# Tuning a helical minibinder against a Roseobacteraceae response regulator

This site on a Roseobacteraceae response regulator poses a mixed chemical problem. A binder has to cover a patch of aromatic and aliphatic side chains while accommodating acidic, basic and neutral polar groups around it. The binding outcomes here are computed estimates from predicted structures, and none has been measured.

Target sequence: MTFRILHVDDDVLFCEFVQAIFTEEEGYEVVSRQSADDALASVEDLQPDVIIVDIMMPTTGGLVLVQELRQIPATAQTPVILLSARSGHLEQYDSFREIASVRLTKPIQPDVLRSEVKAIRAKGGTGDRQGP

Starting binder, 87 residues: DSDRRLMIIRLKLALNALERQEEDALRNAREVVSQYIDGKGGSGSPAEDEEERRLLRRLAEVPEDDFEEFKRTLREVLRELERRERR

Predicted structure:
Amino acid sequence: MTFRILHVDDDVLFCEFVQAIFTEEEGYEVVSRQSADDALASVEDLQPDVIIVDIMMPTTGGLVLVQELRQIPATAQTPVILLSARSGHLEQYDSFREIASVRLTKPIQPDVLRSEVKAIRAKGGTGDRQGP
Amino acid sequence: DSDRRLMIIRLKLALNALERQEEDALRNAREVVSQYIDGKGGSGSPAEDEEERRLLRRLAEVPEDDFEEFKRTLREVLRELERRERR
């Protein structure tokens, strides 16, 4: 069974970076979308298990994207990892803690992102959410 | 080698941030370099290739406030790392 990661970031090289982090990880698939609109159009077909979003995307910001994802049944419950710059908007981050599962600051360490995604997968497999 | 490819991508991201003059770009670039010298840049060991370590040390030895020298050196290091990947 493959754990599907939707990564939304307008920076093509950063999309390449995130794909490279999971290249050797069996059972993981990274799907990259470069705009919020493309991501929103895709999620019902993709059924992602986790979504990674850059909070500072230029057109529709990561904040608005996460809010819209919560209104779509396919992604309403999907864990979100927010990526931000070090000096991001702290006030917005506090608001988004209730929407997002994890926040990571750049520069992103590959091991840290990999561990956070793996932890999300492991949590989804526990009985505390749905039980046998 | 996936660890080397990942290092090269991260260094390219650092260069892009420097060229765009993004806030904290130099500090963040130096942090990435330090992580690979210390072996904390990914799931792998420190750069084991002696030539790769030499290239990373060139970056670490640039004076901390010399933005233009760091950027120029990073371009040179990336060119050499990419040349070595092609074999």

Initially, the binder's first helix lays L6, I9, R10 and L13 across the target's F17 and its neighbors. The second helix meets the target's R86, P107 and Q109. Each step alters the current lead, the best design so far, and is compared with it.

## Step 1: L to F at position 6, R to F at 27, E to K at 31

These swaps are expected to hurt badly. Binder F6 keeps the leucine's contacts with target F17, A20, I21 and P110. On the second helix, F27 removes a like-charge pairing with target R86, but K31 gives up a salt bridge to it. Hydrogen bonds to target E24 and R86 also vanish, while new ones form to S87. No single swap can be blamed.

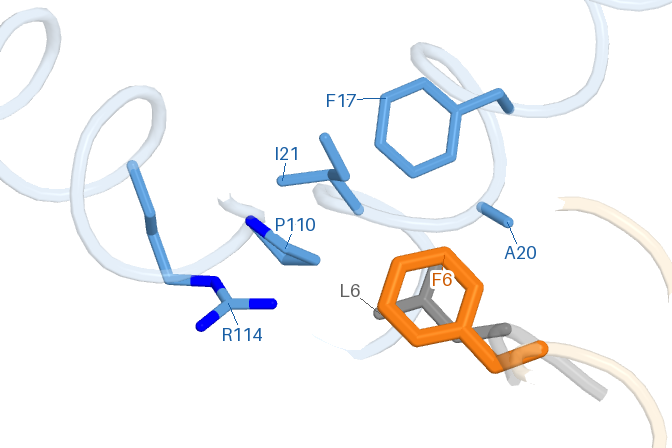
L to F at position 6 near target F17, A20, I21 and P110, with the old side chain gray, the new one orange and target residues blue. Throughout, dashed lines are the polar contacts of just the one model drawn; the discussion ignores those that don't recur across predictions.

## Step 2: L to Q at position 6, L to V at 13, Y to F at 36

The variant is predicted to bind far worse and has no reliable placement. Binder Y36 had no steady contact, so the likelier causes are on the first helix: polar Q6 replaces a hydrophobic contact, and shorter V13 may not reach target L13, F14 and F17.

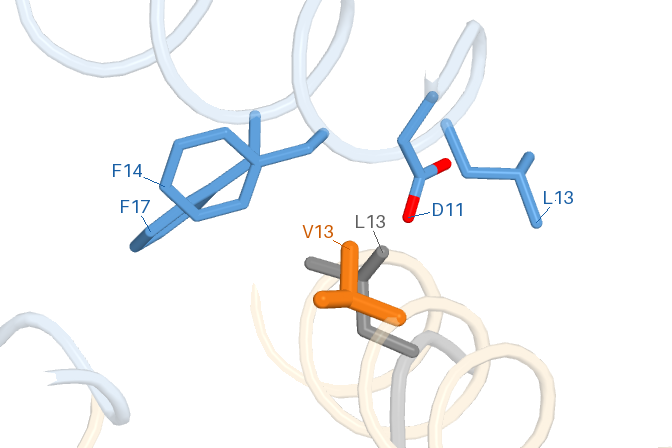
L to V at position 13 near target L13, F14 and F17.

## Step 3: K to R at position 12, N to S at 16, Q to E at 35

The predicted effect is neutral. Binder R12 gains packing on target L13 and a salt bridge to E16, while S16 still only grazes that leucine. Binder E35 loosens from target Q109, and I9 loses target L13, so gains and losses may cancel.

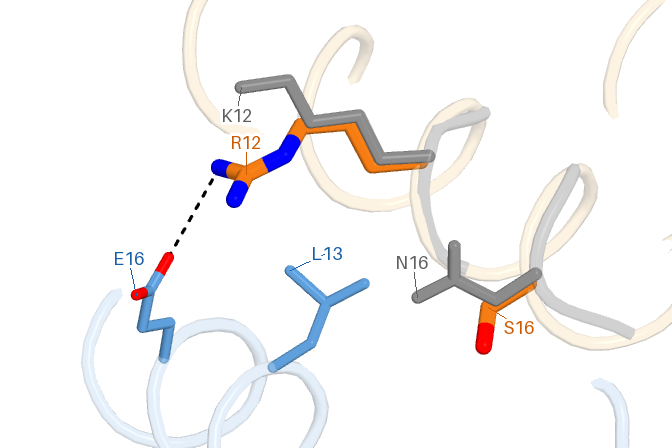
K to R at position 12 and N to S at 16 near target L13 and E16.

## Step 4: L to Y at position 13, E to I at 23, G to R at 42

By the model, this variant is much less likely to bind, and its position on the target is uncertain. Binder loop positions 23 and 42 had little or no contact. That casts suspicion on Y13, possibly too bulky for the leucine's place against target F14 and F17.

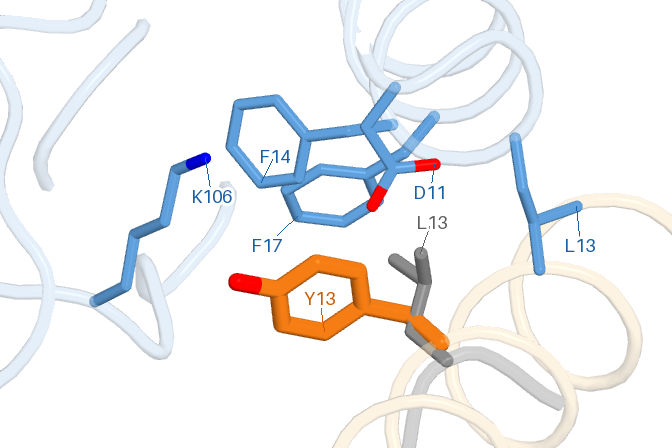
L to Y at position 13 near target L13, F14 and F17.

## Step 5: E to Q at position 85

Predicted binding holds steady. Neither the acid nor the amide at this binder loop position makes a lasting target contact.

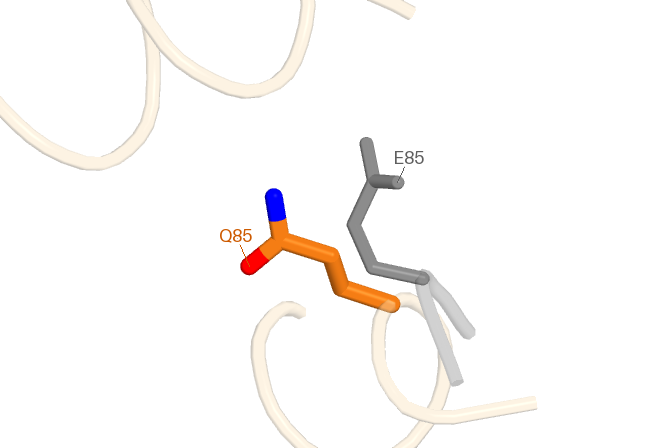
E to Q at position 85, with no target residue close enough to draw.

## Step 6: R to W at position 10

This swap is expected to hurt. The tryptophan keeps contact with target F17 and P110 and adds Q109, but binder R20 loses its salt bridge to target D11, and N28 its hydrogen bond to R86. The rigid ring may shift the binder where flexible arginine fits.

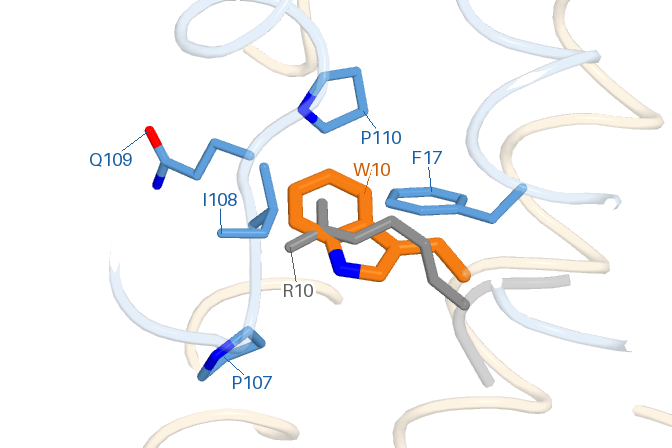
R to W at position 10 near target F17, Q109 and P110.

## Step 7: R to Y at position 5, G to K at 42, S to D at 43

The model sees little difference in binding. Binder Y5 hydrogen-bonds to target E16 and rests on A20, both only brushed by the arginine, but brings no clear benefit. The two loop positions still have no steady partner.

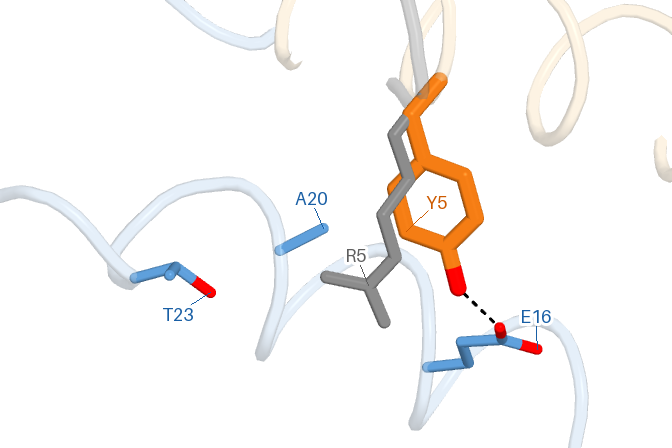
R to Y at position 5 near target E16, A20 and T23.

## Step 8: E to D at position 31

The variant is predicted to bind better and becomes the current lead. The shorter acid on the second helix loses its salt bridge to target R86, and the binder also gives up packing on I21 and the bridge to D11. In exchange, binder R10 and Q35 both hydrogen-bond to target Q109, and binder R27 no longer crowds the like-charged R86. The benefit seems to come from this resettling, since D31 itself has no steady contact.

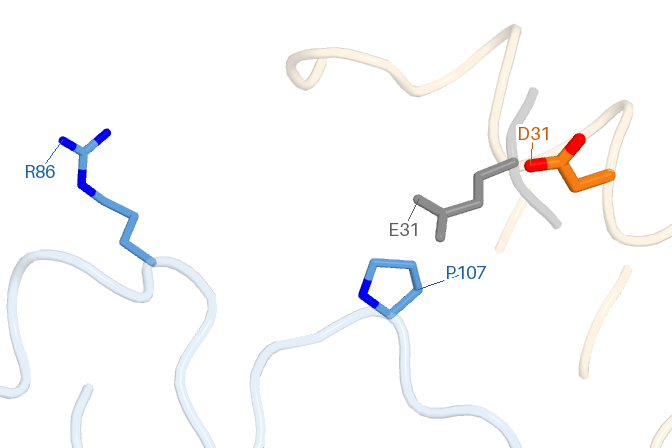
E to D at position 31 near target R86 and P107.

## Step 9: S to L at position 2, L to P at 13, G to A at 42

The predicted effect is strongly negative, with no dependable complex. Binder L2 cannot make serine's side-chain hydrogen bond to target E24. Proline lacks a backbone amide hydrogen and may distort the first helix where it meets target F14 and F17. The glycine had only grazed the target.

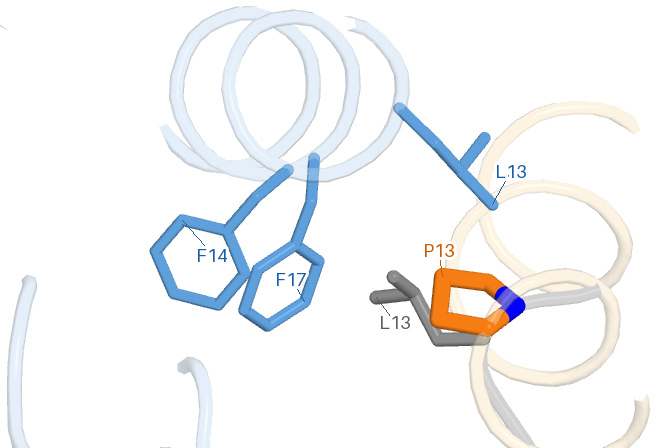
L to P at position 13, laid onto the earlier design's pose, near target L13, F14 and F17.

## Step 10: L to F at position 6, R to F at 10, L to R at 13

Predicted binding falls sharply, and the model cannot place the binder with confidence. All three positions had pressed on target F17. Added rings may crowd it, F10 cannot hydrogen-bond to target Q109, and binder R13 brings charge to a hydrophobic spot.

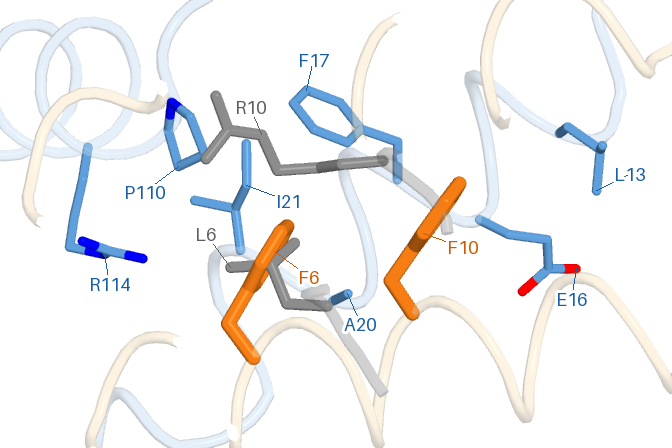
L to F at position 6 and R to F at 10 near target F17, A20 and P110.

## Step 11: R to E at position 79

The swap is expected neither to help nor to hurt. It reverses a charge on the binder's fourth helix, with no steady target contact before or after.

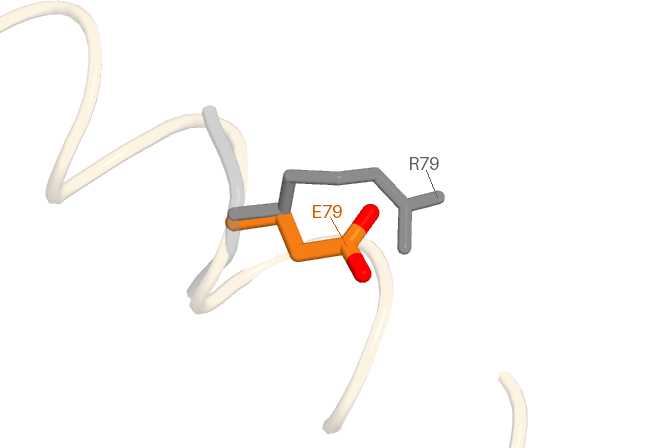
R to E at position 79, with no target residue within drawing range.

## Step 12: L to Y at position 6, I to A at 9, R to K at 10

This variant is predicted to bind much worse, leaving no trustworthy arrangement. Around target F17, binder Y6 adds bulk and A9 removes packing surface, while K10 may not reproduce arginine's bond to target Q109. Their shares cannot be separated here.

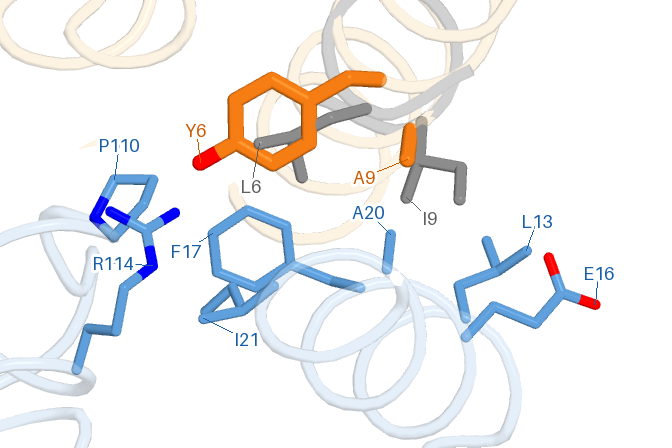
L to Y at position 6 and I to A at 9 near target L13, E16, F17 and A20.

## Step 13: S to R at position 43

Predicted binding is essentially unchanged. The binder's loop serine only skims target D111, and arginine finds no lasting partner despite its complementary charge.

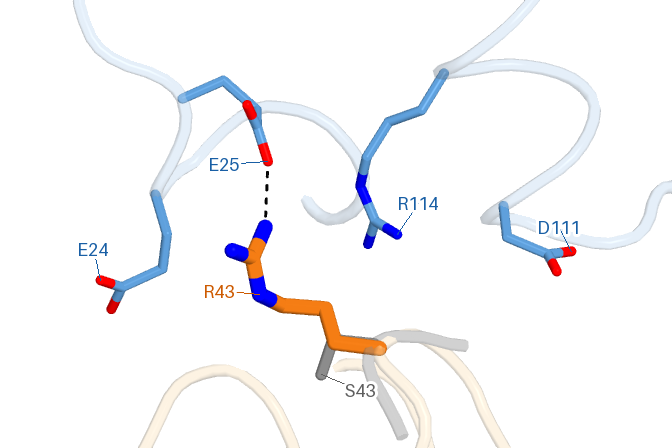
S to R at position 43 near target E24, E25, D111 and R114.

## Step 14: I to L at position 9

The variant is about as likely to bind, by the model. Binder L9 loses target L13 but stays against E16 and F17, suggesting that either of these similarly sized side chains will serve.

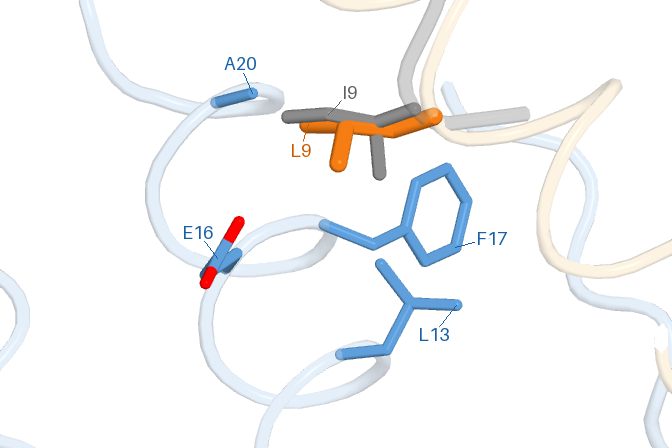
I to L at position 9 near target L13, E16 and F17.

## Step 15: L to Y at position 6

Alone, this swap is expected to hurt severely, and no convincing complex emerges. The binder's leucine had nestled among target F17, A20 and P110. Every variant replacing it, whether with an aromatic or a polar residue, has fared poorly, suggesting a need for both its shape and its hydrophobicity.

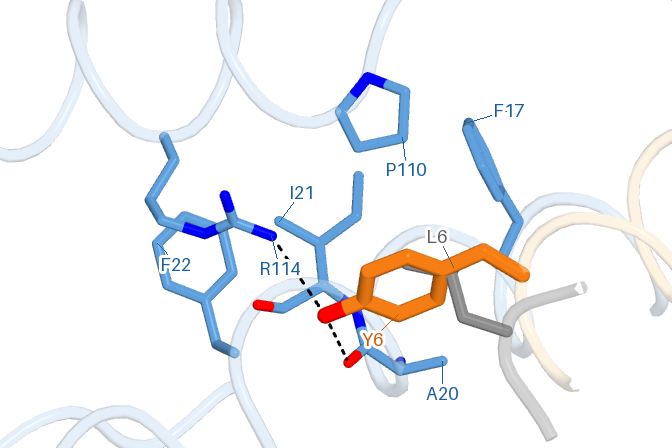
L to Y at position 6 near target F17, A20, I21 and P110.

## Step 16: G to A at position 42

The predicted effect is negligible. The binder loop loses only glancing contact with target P110 and R114, so this swap probably does not explain step 9.

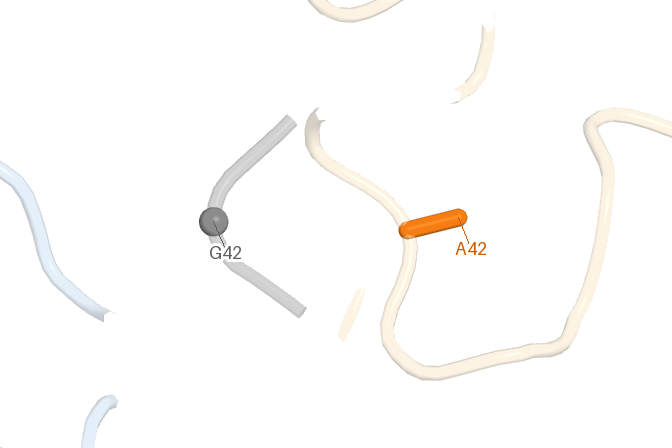
G to A at position 42, with the old binder laid onto the new pose and no target residue close enough to draw.

## Step 17: K to I at position 12

The variant is far less likely to bind, by the model, and lacks a credible placement. Binder K12 had lain against target L13, a contact that hardly explains so large a drop. Since arginine was tolerated in step 3, a long, flexible, positive side chain may suit this position.

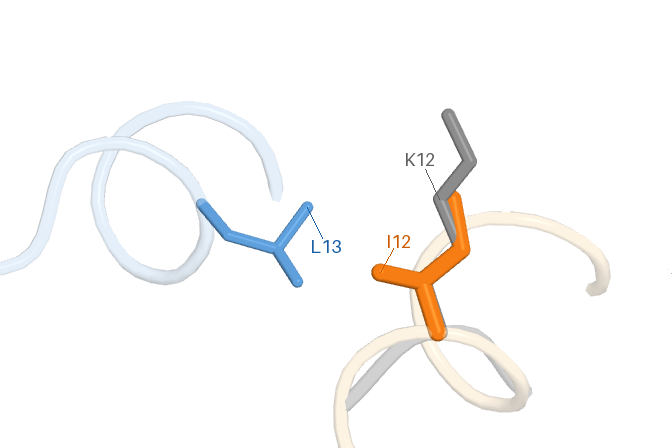
K to I at position 12, laid onto the earlier design's pose, near target L13.

## Step 18: L to N at position 6, R to D at 10, N to D at 28

The predicted effect is heavily negative, and the binding geometry is unresolved. Short, polar N6 and D10 probably cover target F17 and P110 poorly, while binder D28 introduces charge where asparagine met target P107.

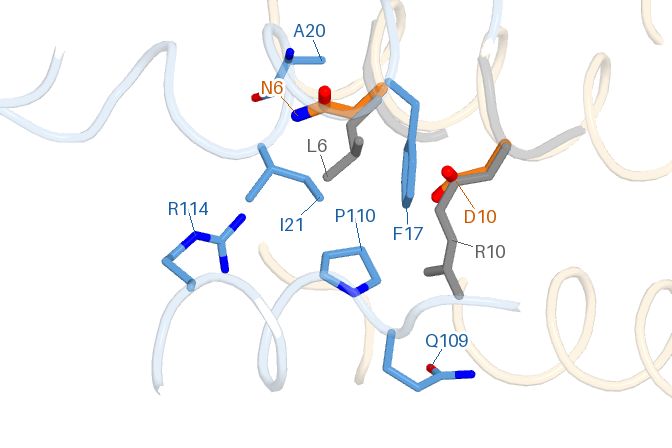
L to N at position 6 and R to D at 10, laid onto the earlier design's pose, near target F17, Q109 and P110.

## Step 19: D to K at position 3, N to R at 16, E to D at 52

These swaps are expected to help, and all carry forward into the current lead. Binder R16 packs on target L13, which asparagine only brushed, and forms a salt bridge to D11. Binder K3 and D52 make no steady contact, so R16 is the likeliest contributor, though it is not tested alone. Elsewhere, binder S2 gains target T23, I9 loses target L13, and D24 pairs with target R86 as binder R27 returns close to that like charge.

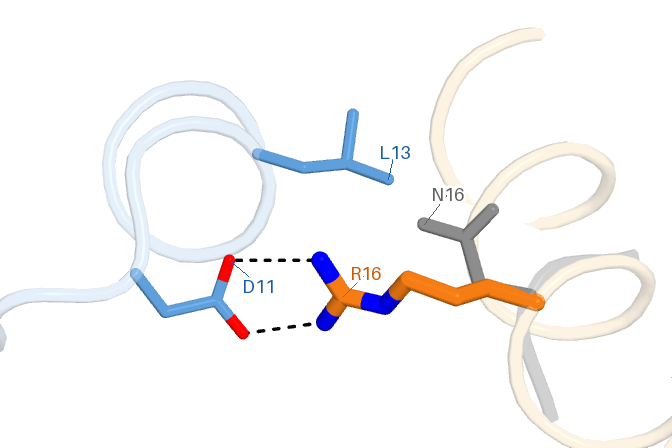
N to R at position 16 near target D11 and L13.

## What this target wants from a binder

The best design combines the swaps from steps 8 and 19. It is predicted to bind better than the start, with a confidently modelled interface.

Final binder: DSKRRLMIIRLKLALRALERQEEDALRNARDVVSQYIDGKGGSGSPAEDEEDRRLLRRLAEVPEDDFEEFKRTLREVLRELERRERR

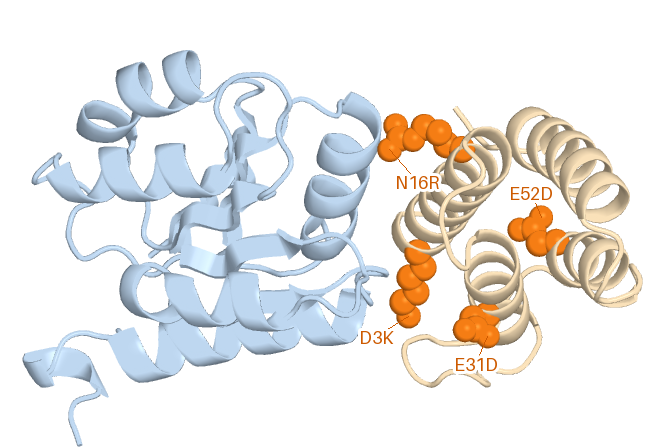
The final complex, with the target pale blue, the binder pale orange and side chains that differ from the start as orange spheres.

The predictions favor a first helix that covers target F17 and its neighbors with aliphatic side chains: leucine at binder position 6, isoleucine or leucine at 9, and leucine at 13, although 13 is only ever changed alongside other positions. Long basic residues suit the margins, with binder R10 reaching target Q109, K12 lying on L13 and R16 pairing with D11.

Around this core, the modelled binder pairs S2 with target E24, R5 with E16, D24 with R86, N28 with P107 and Q35 with Q109. Aspartate is favored over glutamate at binder position 31, even at the cost of a salt bridge.

The predictions argue against aromatic or polar replacements at binder position 6, tryptophan at 10, isoleucine at 12 and, less certainly, any departure from leucine at 13. The swaps tried at 42, 43, 79 and 85, which have little or no target contact, offer no predicted gain.